# Tuning a minibinder against a DUF1289 protein

The target is a DUF1289 domain-containing protein from Hyphomicrobiales: MTVSPIWADAPSPCVDVCKYKRAGRCVGCMMTKMEKDSFPRSGSAEAKKGFFDGLMERLRSEHKNPAFWAIAYRRKCEREGVPCPLDEEEGAA

The starting minibinder has 81 residues: SKLMKAILQGMVSIVRDIYPDEFEKKFKKYRKGYSKFEAKARAIKDIAEENPDYSPIFRELAQEMLDIIKKNGLTAAELDN

Here is the predicted structure of the unmutated complex.
Amino acid sequence: MTVSPIWADAPSPCVDVCKYKRAGRCVGCMMTKMEKDSFPRSGSAEAKKGFFDGLMERLRSEHKNPAFWAIAYRRKCEREGVPCPLDEEEGAA
Amino acid sequence: SKLMKAILQGMVSIVRDIYPDEFEKKFKKYRKGYSKFEAKARAIKDIAEENPDYSPIFRELAQEMLDIIKKNGLTAAELDN
């Protein structure tokens, strides 16, 4: 199971909500401020996908619905002119 | 649709975490004349407009949902859950 190279260009999960509430986590993307600041912007596809997988598990385990974040993130990718890695996740699985 | 409901529910969860009192006040107000789905979307849109440093994606999505309801004539039963 190989991480798609599309993930190397993945922008940060931050969707410009940036309101930190429960457990210091952003209500929009569930990152803490520290996690947002440490997102591996120059990291490998594997590093970035691993970062996203952790966030998705956190959303799931806390009964958070990822639908808003997913559409907001896709729109971010469109604005930045990069392919959205969430679309490739469907194809890679 | 299921996707629209899921997106709205995620938006509501976020707005309740940031503006709990304002959201409940506006939702209760709109619930008097609109479906749950539409009342949620209208409450979120109002909050986004009143807080200009709030992420514009909430205003955009809330308005799109309201536009789809008006354009397609979706029933309250299809939208409420």

The site combines a hydrophobic helix face on the target (A67, F68, I71, A72) with loop residues V17 and V27, bordered by positively charged K19 and R75. The binder covers it with helix 1, helix 4 and the loop before helix 4. All structures and outcomes here are computational predictions, presumably reasonable but not measured.

## 1. Q9D + E38I + S55P

On the binder, Q9 grazes target N65, E38 has no steady contact, and loop residue S55 rests against target V17. The mutant ranks better and becomes the incumbent. P55 touches target D16 as well as V17, although binder E60 loses its salt bridge to target R75. Proline may help by stiffening the loop.

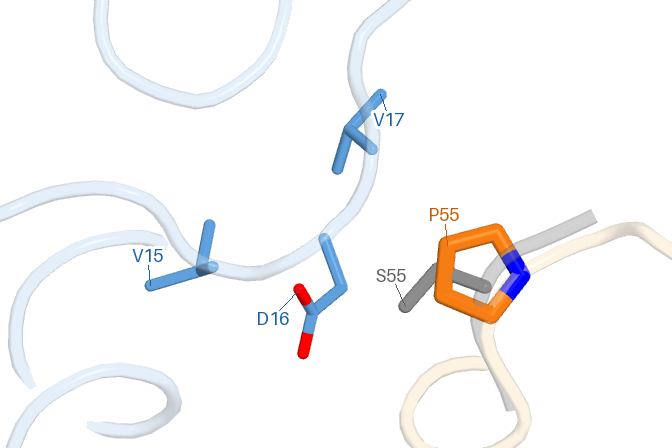
S55P beside target V15, D16 and V17, with the old side chain gray, the new one orange and the target blue. The close-ups each come from a single predicted structure, whose polar contacts are dashed; some don't hold up in repeat predictions, and the text doesn't count them.

## 2. A6L + P55D + F58I

A6 makes a backbone hydrogen bond to target N65, P55 meets target D16 and V17, and F58 spans target V17 and F68. These changes are predicted to weaken binding greatly. No reliable complex emerges; one possible cause is repulsion between the new aspartate and target D16.

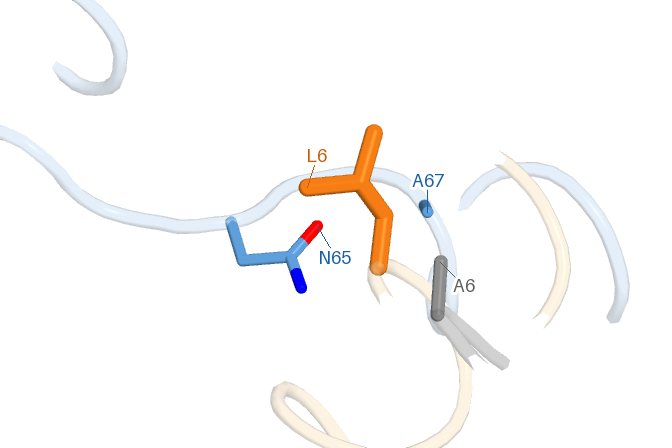
A6L near target N65 and A67.

## 3. D17E + F58V + E64R

Binder D17 pairs with target R22 and touches target V27, F58 spans target V17 and F68, and E64 pairs with target R75. This mutant ranks worse. Both salt bridges disappear, V58 no longer reaches target V17, and R64 puts positive charge beside target R75. Each could contribute.

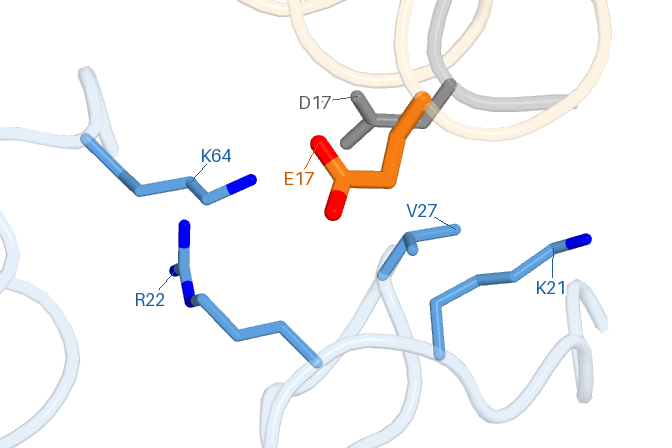
D17E with target K21, R22, V27 and K64.

## 4. I7V + P55S + I68Y

I7 lies against target A67 and I71, and P55 against target D16 and V17; binder I68 has no steady contact. Predicted binding is about unchanged, so the incumbent stays. V7 keeps the same partners. S55 loses target V17, but binder Y54 now meets target K19, perhaps compensating.

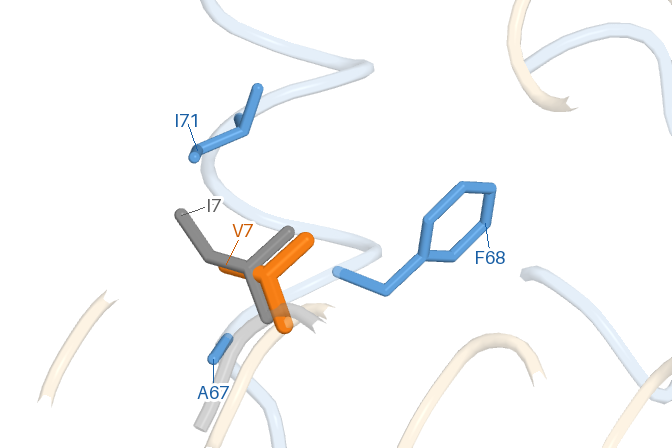
I7V beside target A67, F68 and I71.

## 5. I14L + L61F + E64Q

I14 touches target V27 and F68, L61 touches target F68 and I71, and E64 pairs with target R75. The result is a far poorer predicted binder, with no dependable placement. Reshaping the side chains around target F68 while removing a complementary charge may spoil the fit.

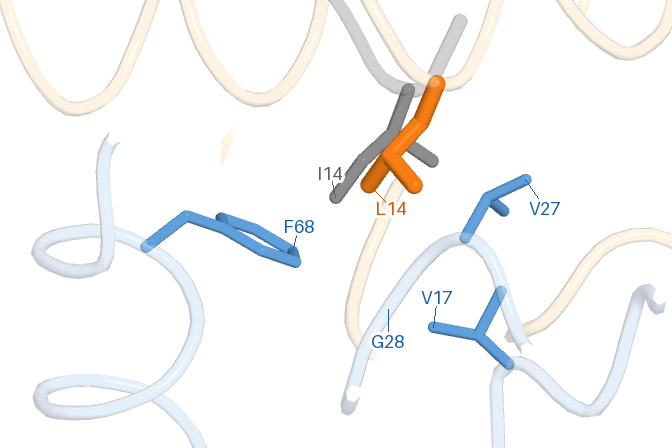
I14L among target V17, V27, G28 and F68.

## 6. D9A + I18V + P55V

D9 brushes target N65, I18 contacts target K19 and V27, and P55 sits on target D16 and V17. The combination is computed to be strongly unfavorable. Its binding mode is uncertain, but a shorter residue 18 and a looser loop could both reduce packing.

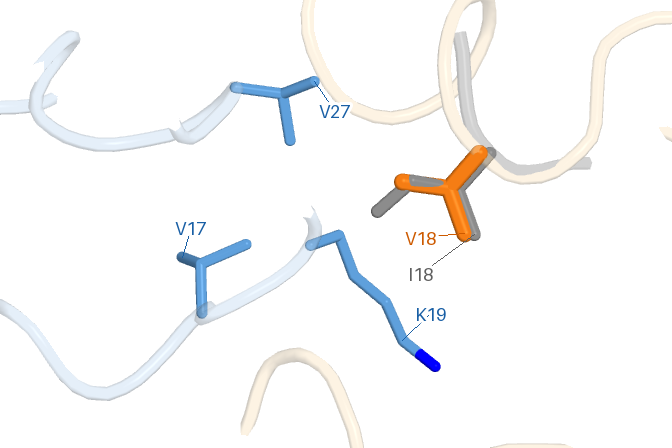
I18V near target V17, K19 and V27.

## 7. I7T + D46E + Y54M

I7 contacts target A67 and I71, while D46 and Y54 have no steady target partners. The changes are expected to enhance affinity and are carried forward. T7 trades target A67 for F68 while keeping I71, and binder I57 now reaches target I71 too. The helices may settle more snugly, though no change is tested alone.

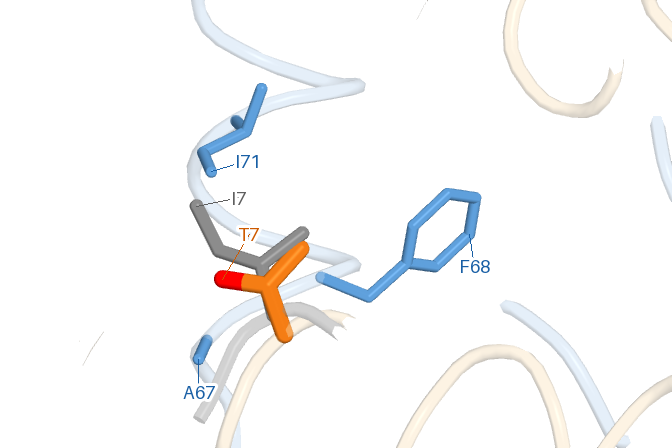
I7T beside target A67, F68 and I71.

## 8. T7V + E22L + P55S

T7 touches target F68 and I71, E22 lacks a steady contact, and P55 meets target D16 and V17. The mutant ranks worse than the new incumbent. V7 swaps target F68 for A67, S55 only skims target V15 and D16, and binder I57 loses target I71. Looser packing at both spots is a plausible cause.

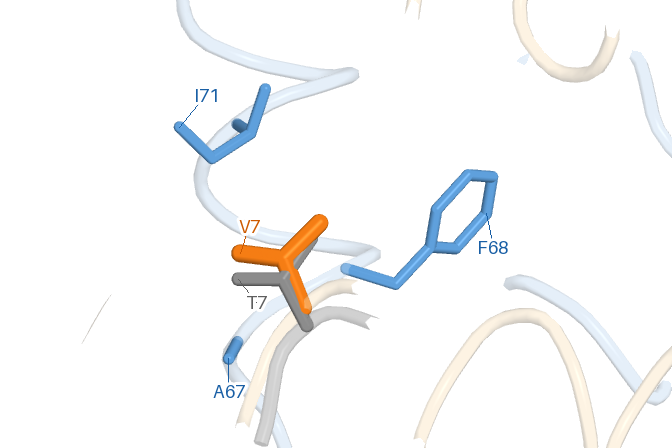
T7V with target A67, F68 and I71.

## 9. E22L + G33K + P55S

E22 and G33, in helix 2, make no steady target contact, whereas P55 rests on target D16 and V17. This set is predicted to weaken binding. S55 again only skims the target, binder I57 loses target I71, and binder L61 loses target R75. As the only change at the interface, P55S is the likeliest cause.

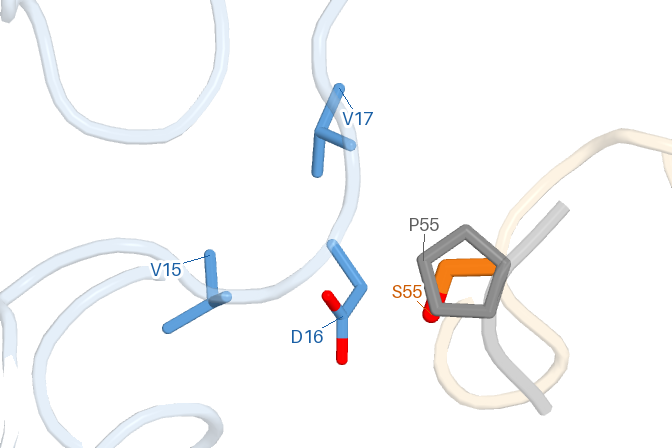
P55S beside target V15, D16 and V17.

## 10. D17P + D53L + L61Q

Binder D17 and D53 form salt bridges to target R22 and K19, respectively, and L61 lies across target F68, I71 and R75. The mutant ranks far worse and cannot be placed reliably. It removes both acids, risks distorting helix 1 with proline, and makes a hydrophobic position polar, any of which might be responsible.

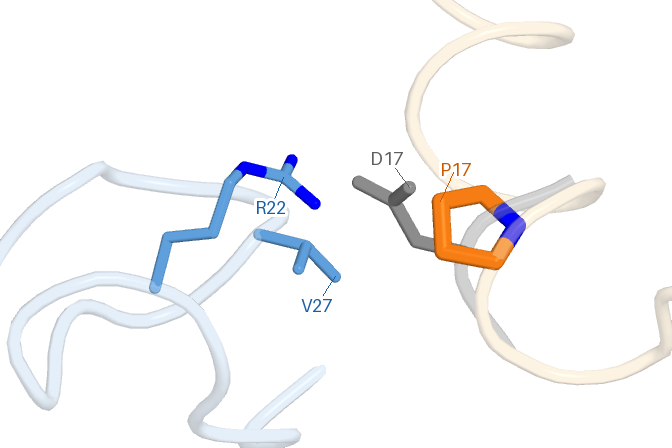
D17P laid onto the incumbent's pose, near target R22 and V27.

## 11. I57L + F58I + L61V

These helix 4 residues all touch target F68. I57 also reaches target I71, A72 and R75, F58 reaches target V17, and L61 reaches target I71 and R75. The changes are expected to reduce affinity sharply. All three positions keep target F68, but none now touches target I71 or V17, and V61 loses target R75. Hydrophobicity apparently is not enough without the reach and shape to cover the patch.

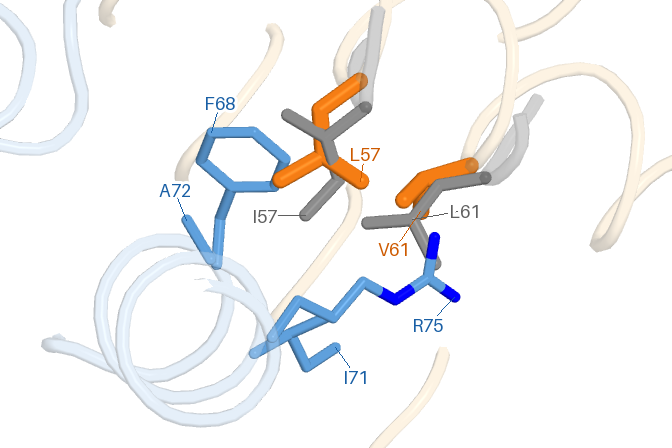
I57L and L61V against target F68, I71, A72 and R75.

## 12. G10L + D17Q + P55I

G10 lightly touches target N65 and F68, D17 pairs with target R22, and P55 meets target D16 and V17. This is a much poorer predicted binder, without a trustworthy pose. Leucine may not fit where glycine sat, and losing the charge and the proline could add to the cost.

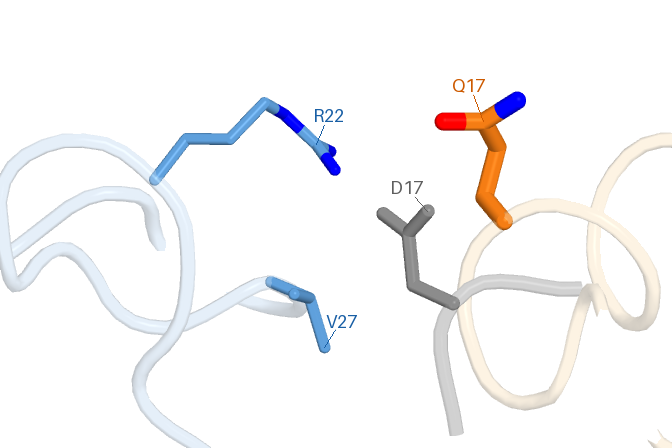
D17Q laid onto the incumbent's pose, near target R22 and V27.

## 13. T7I + D9Q + P55S

All three changes restore starting residues. T7 contacts target F68 and I71, D9 now has no steady partner, and P55 contacts target D16 and V17. The reversion is computed to be unfavorable. I7 returns to target A67 and I71, Q9 grazes target N65, and S55 makes only faint contact. Binder I57 and L61 lose the same contacts as in mutant 9, which points toward the shared P55S.

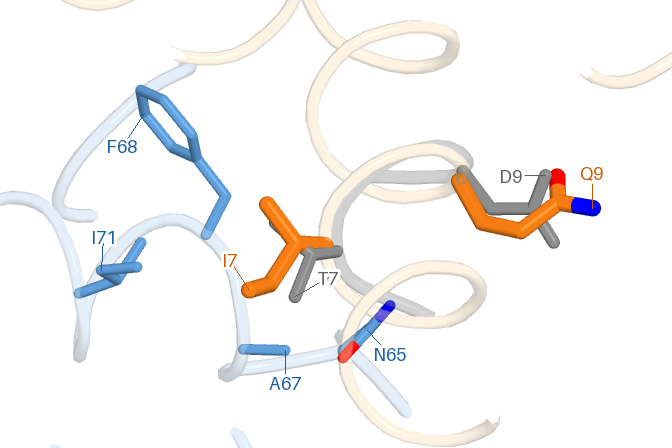
T7I and D9Q with target N65, A67, F68 and I71.

## 14. D53E + P55V + I57R

D53 pairs with target K19, P55 touches target D16 and V17, and I57 nestles among target F68, I71, A72 and R75. The mutant ranks far worse. With no convincing complex to inspect, repulsion between R57 and target R75 is only a guess, as is a cost from losing proline.

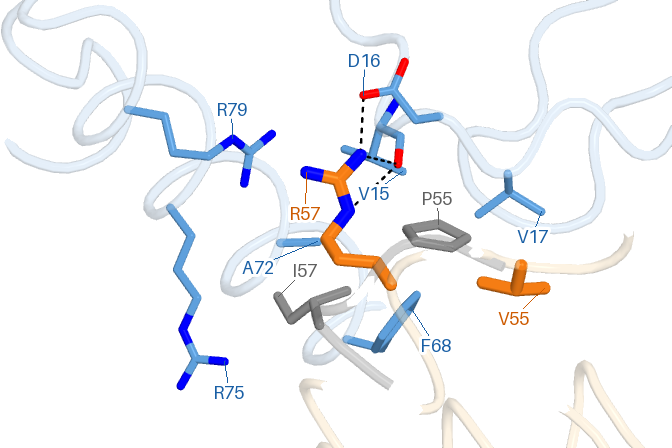
I57R and P55V with target V15, D16, V17, F68, A72, R75 and R79.

## 15. V15M + I57Y + D80Y

Binder V15 and D80 have no steady target contact, while I57 touches target F68, I71, A72 and R75. The changes are predicted to strengthen binding, making this the incumbent. Y57 gives up target I71 but gains target V15, and binder E60 forms salt bridges to target R75 and R79. M15 and Y80 still lack steady contacts, so the ring spanning the target's helix and loop is the likeliest contributor, though it is not tested alone.

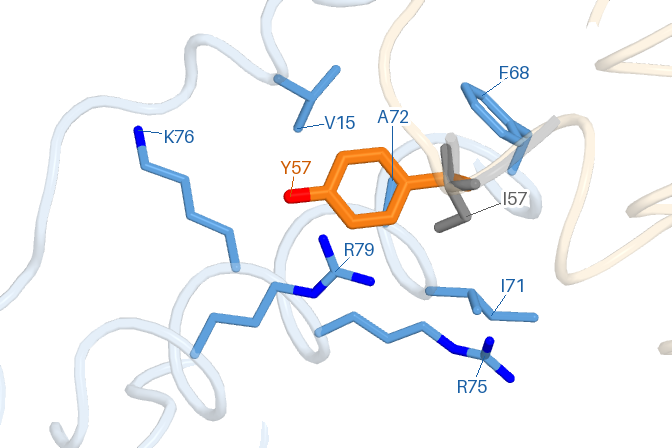
I57Y among target V15, F68, I71, A72, R75, K76 and R79.

## 16. A6N + I18D + F58Y

A6 has its backbone hydrogen bond to target N65, I18 touches target K19 and V27, and F58 spans target V17 and F68. This combination is expected to reduce affinity greatly, and its pose is uncertain. Burying a carboxylate and a hydroxyl against largely nonpolar surface could explain that.

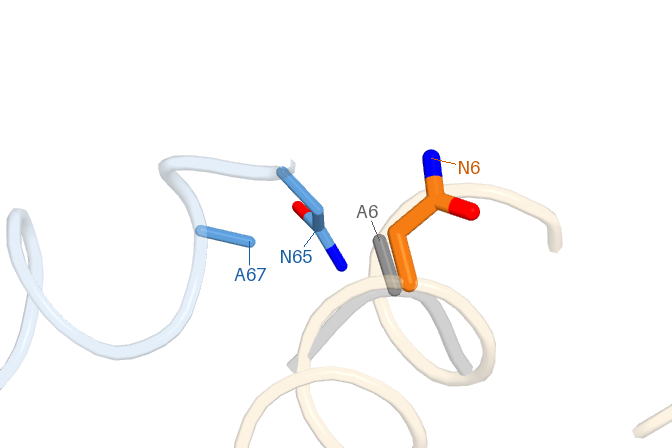
A6N laid onto the incumbent's pose, near target N65 and A67.

## The final design

Mutant 15 is the best overall and a far better predicted binder than the start, with a confidently modelled interface. It carries I7T + Q9D + V15M + E38I + D46E + Y54M + S55P + I57Y + D80Y.

Its sequence is: SKLMKATLDGMVSIMRDIYPDEFEKKFKKYRKGYSKFIAKARAIKEIAEENPDMPPYFRELAQEMLDIIKKNGLTAAELYN

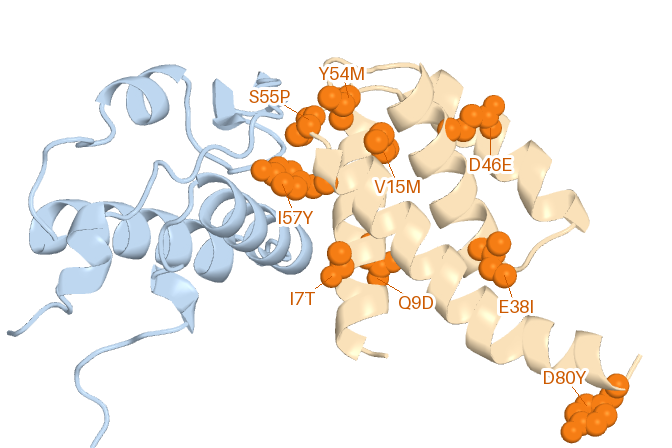
The final complex, with the target pale blue, the binder pale orange and side chains that differ from the start as orange spheres.

## What this target wants

The predictions favor a hydrophobic core around target F68, built from binder M11, I14, F58 and L61, with I18 covering target K19 and V27. They also favor threonine at binder position 7, proline at 55 against the target loop, and tyrosine at 57. At the rim, acids suit the target's arginines: binder D17 pairs with target R22, E60 with target R75 and R79, and E64 with target R75. Binder A6 adds a backbone hydrogen bond to target N65.

Because the changes come in groups, each preference is an inference. The predictions argue against shrinking binder residues 58 and 61, making 18 or 61 polar, removing the rim acids, or placing arginine near target R75. Replacing P55 also looks risky: mutants with serine there at best tie, and those with aspartate, valine or isoleucine all rank far worse.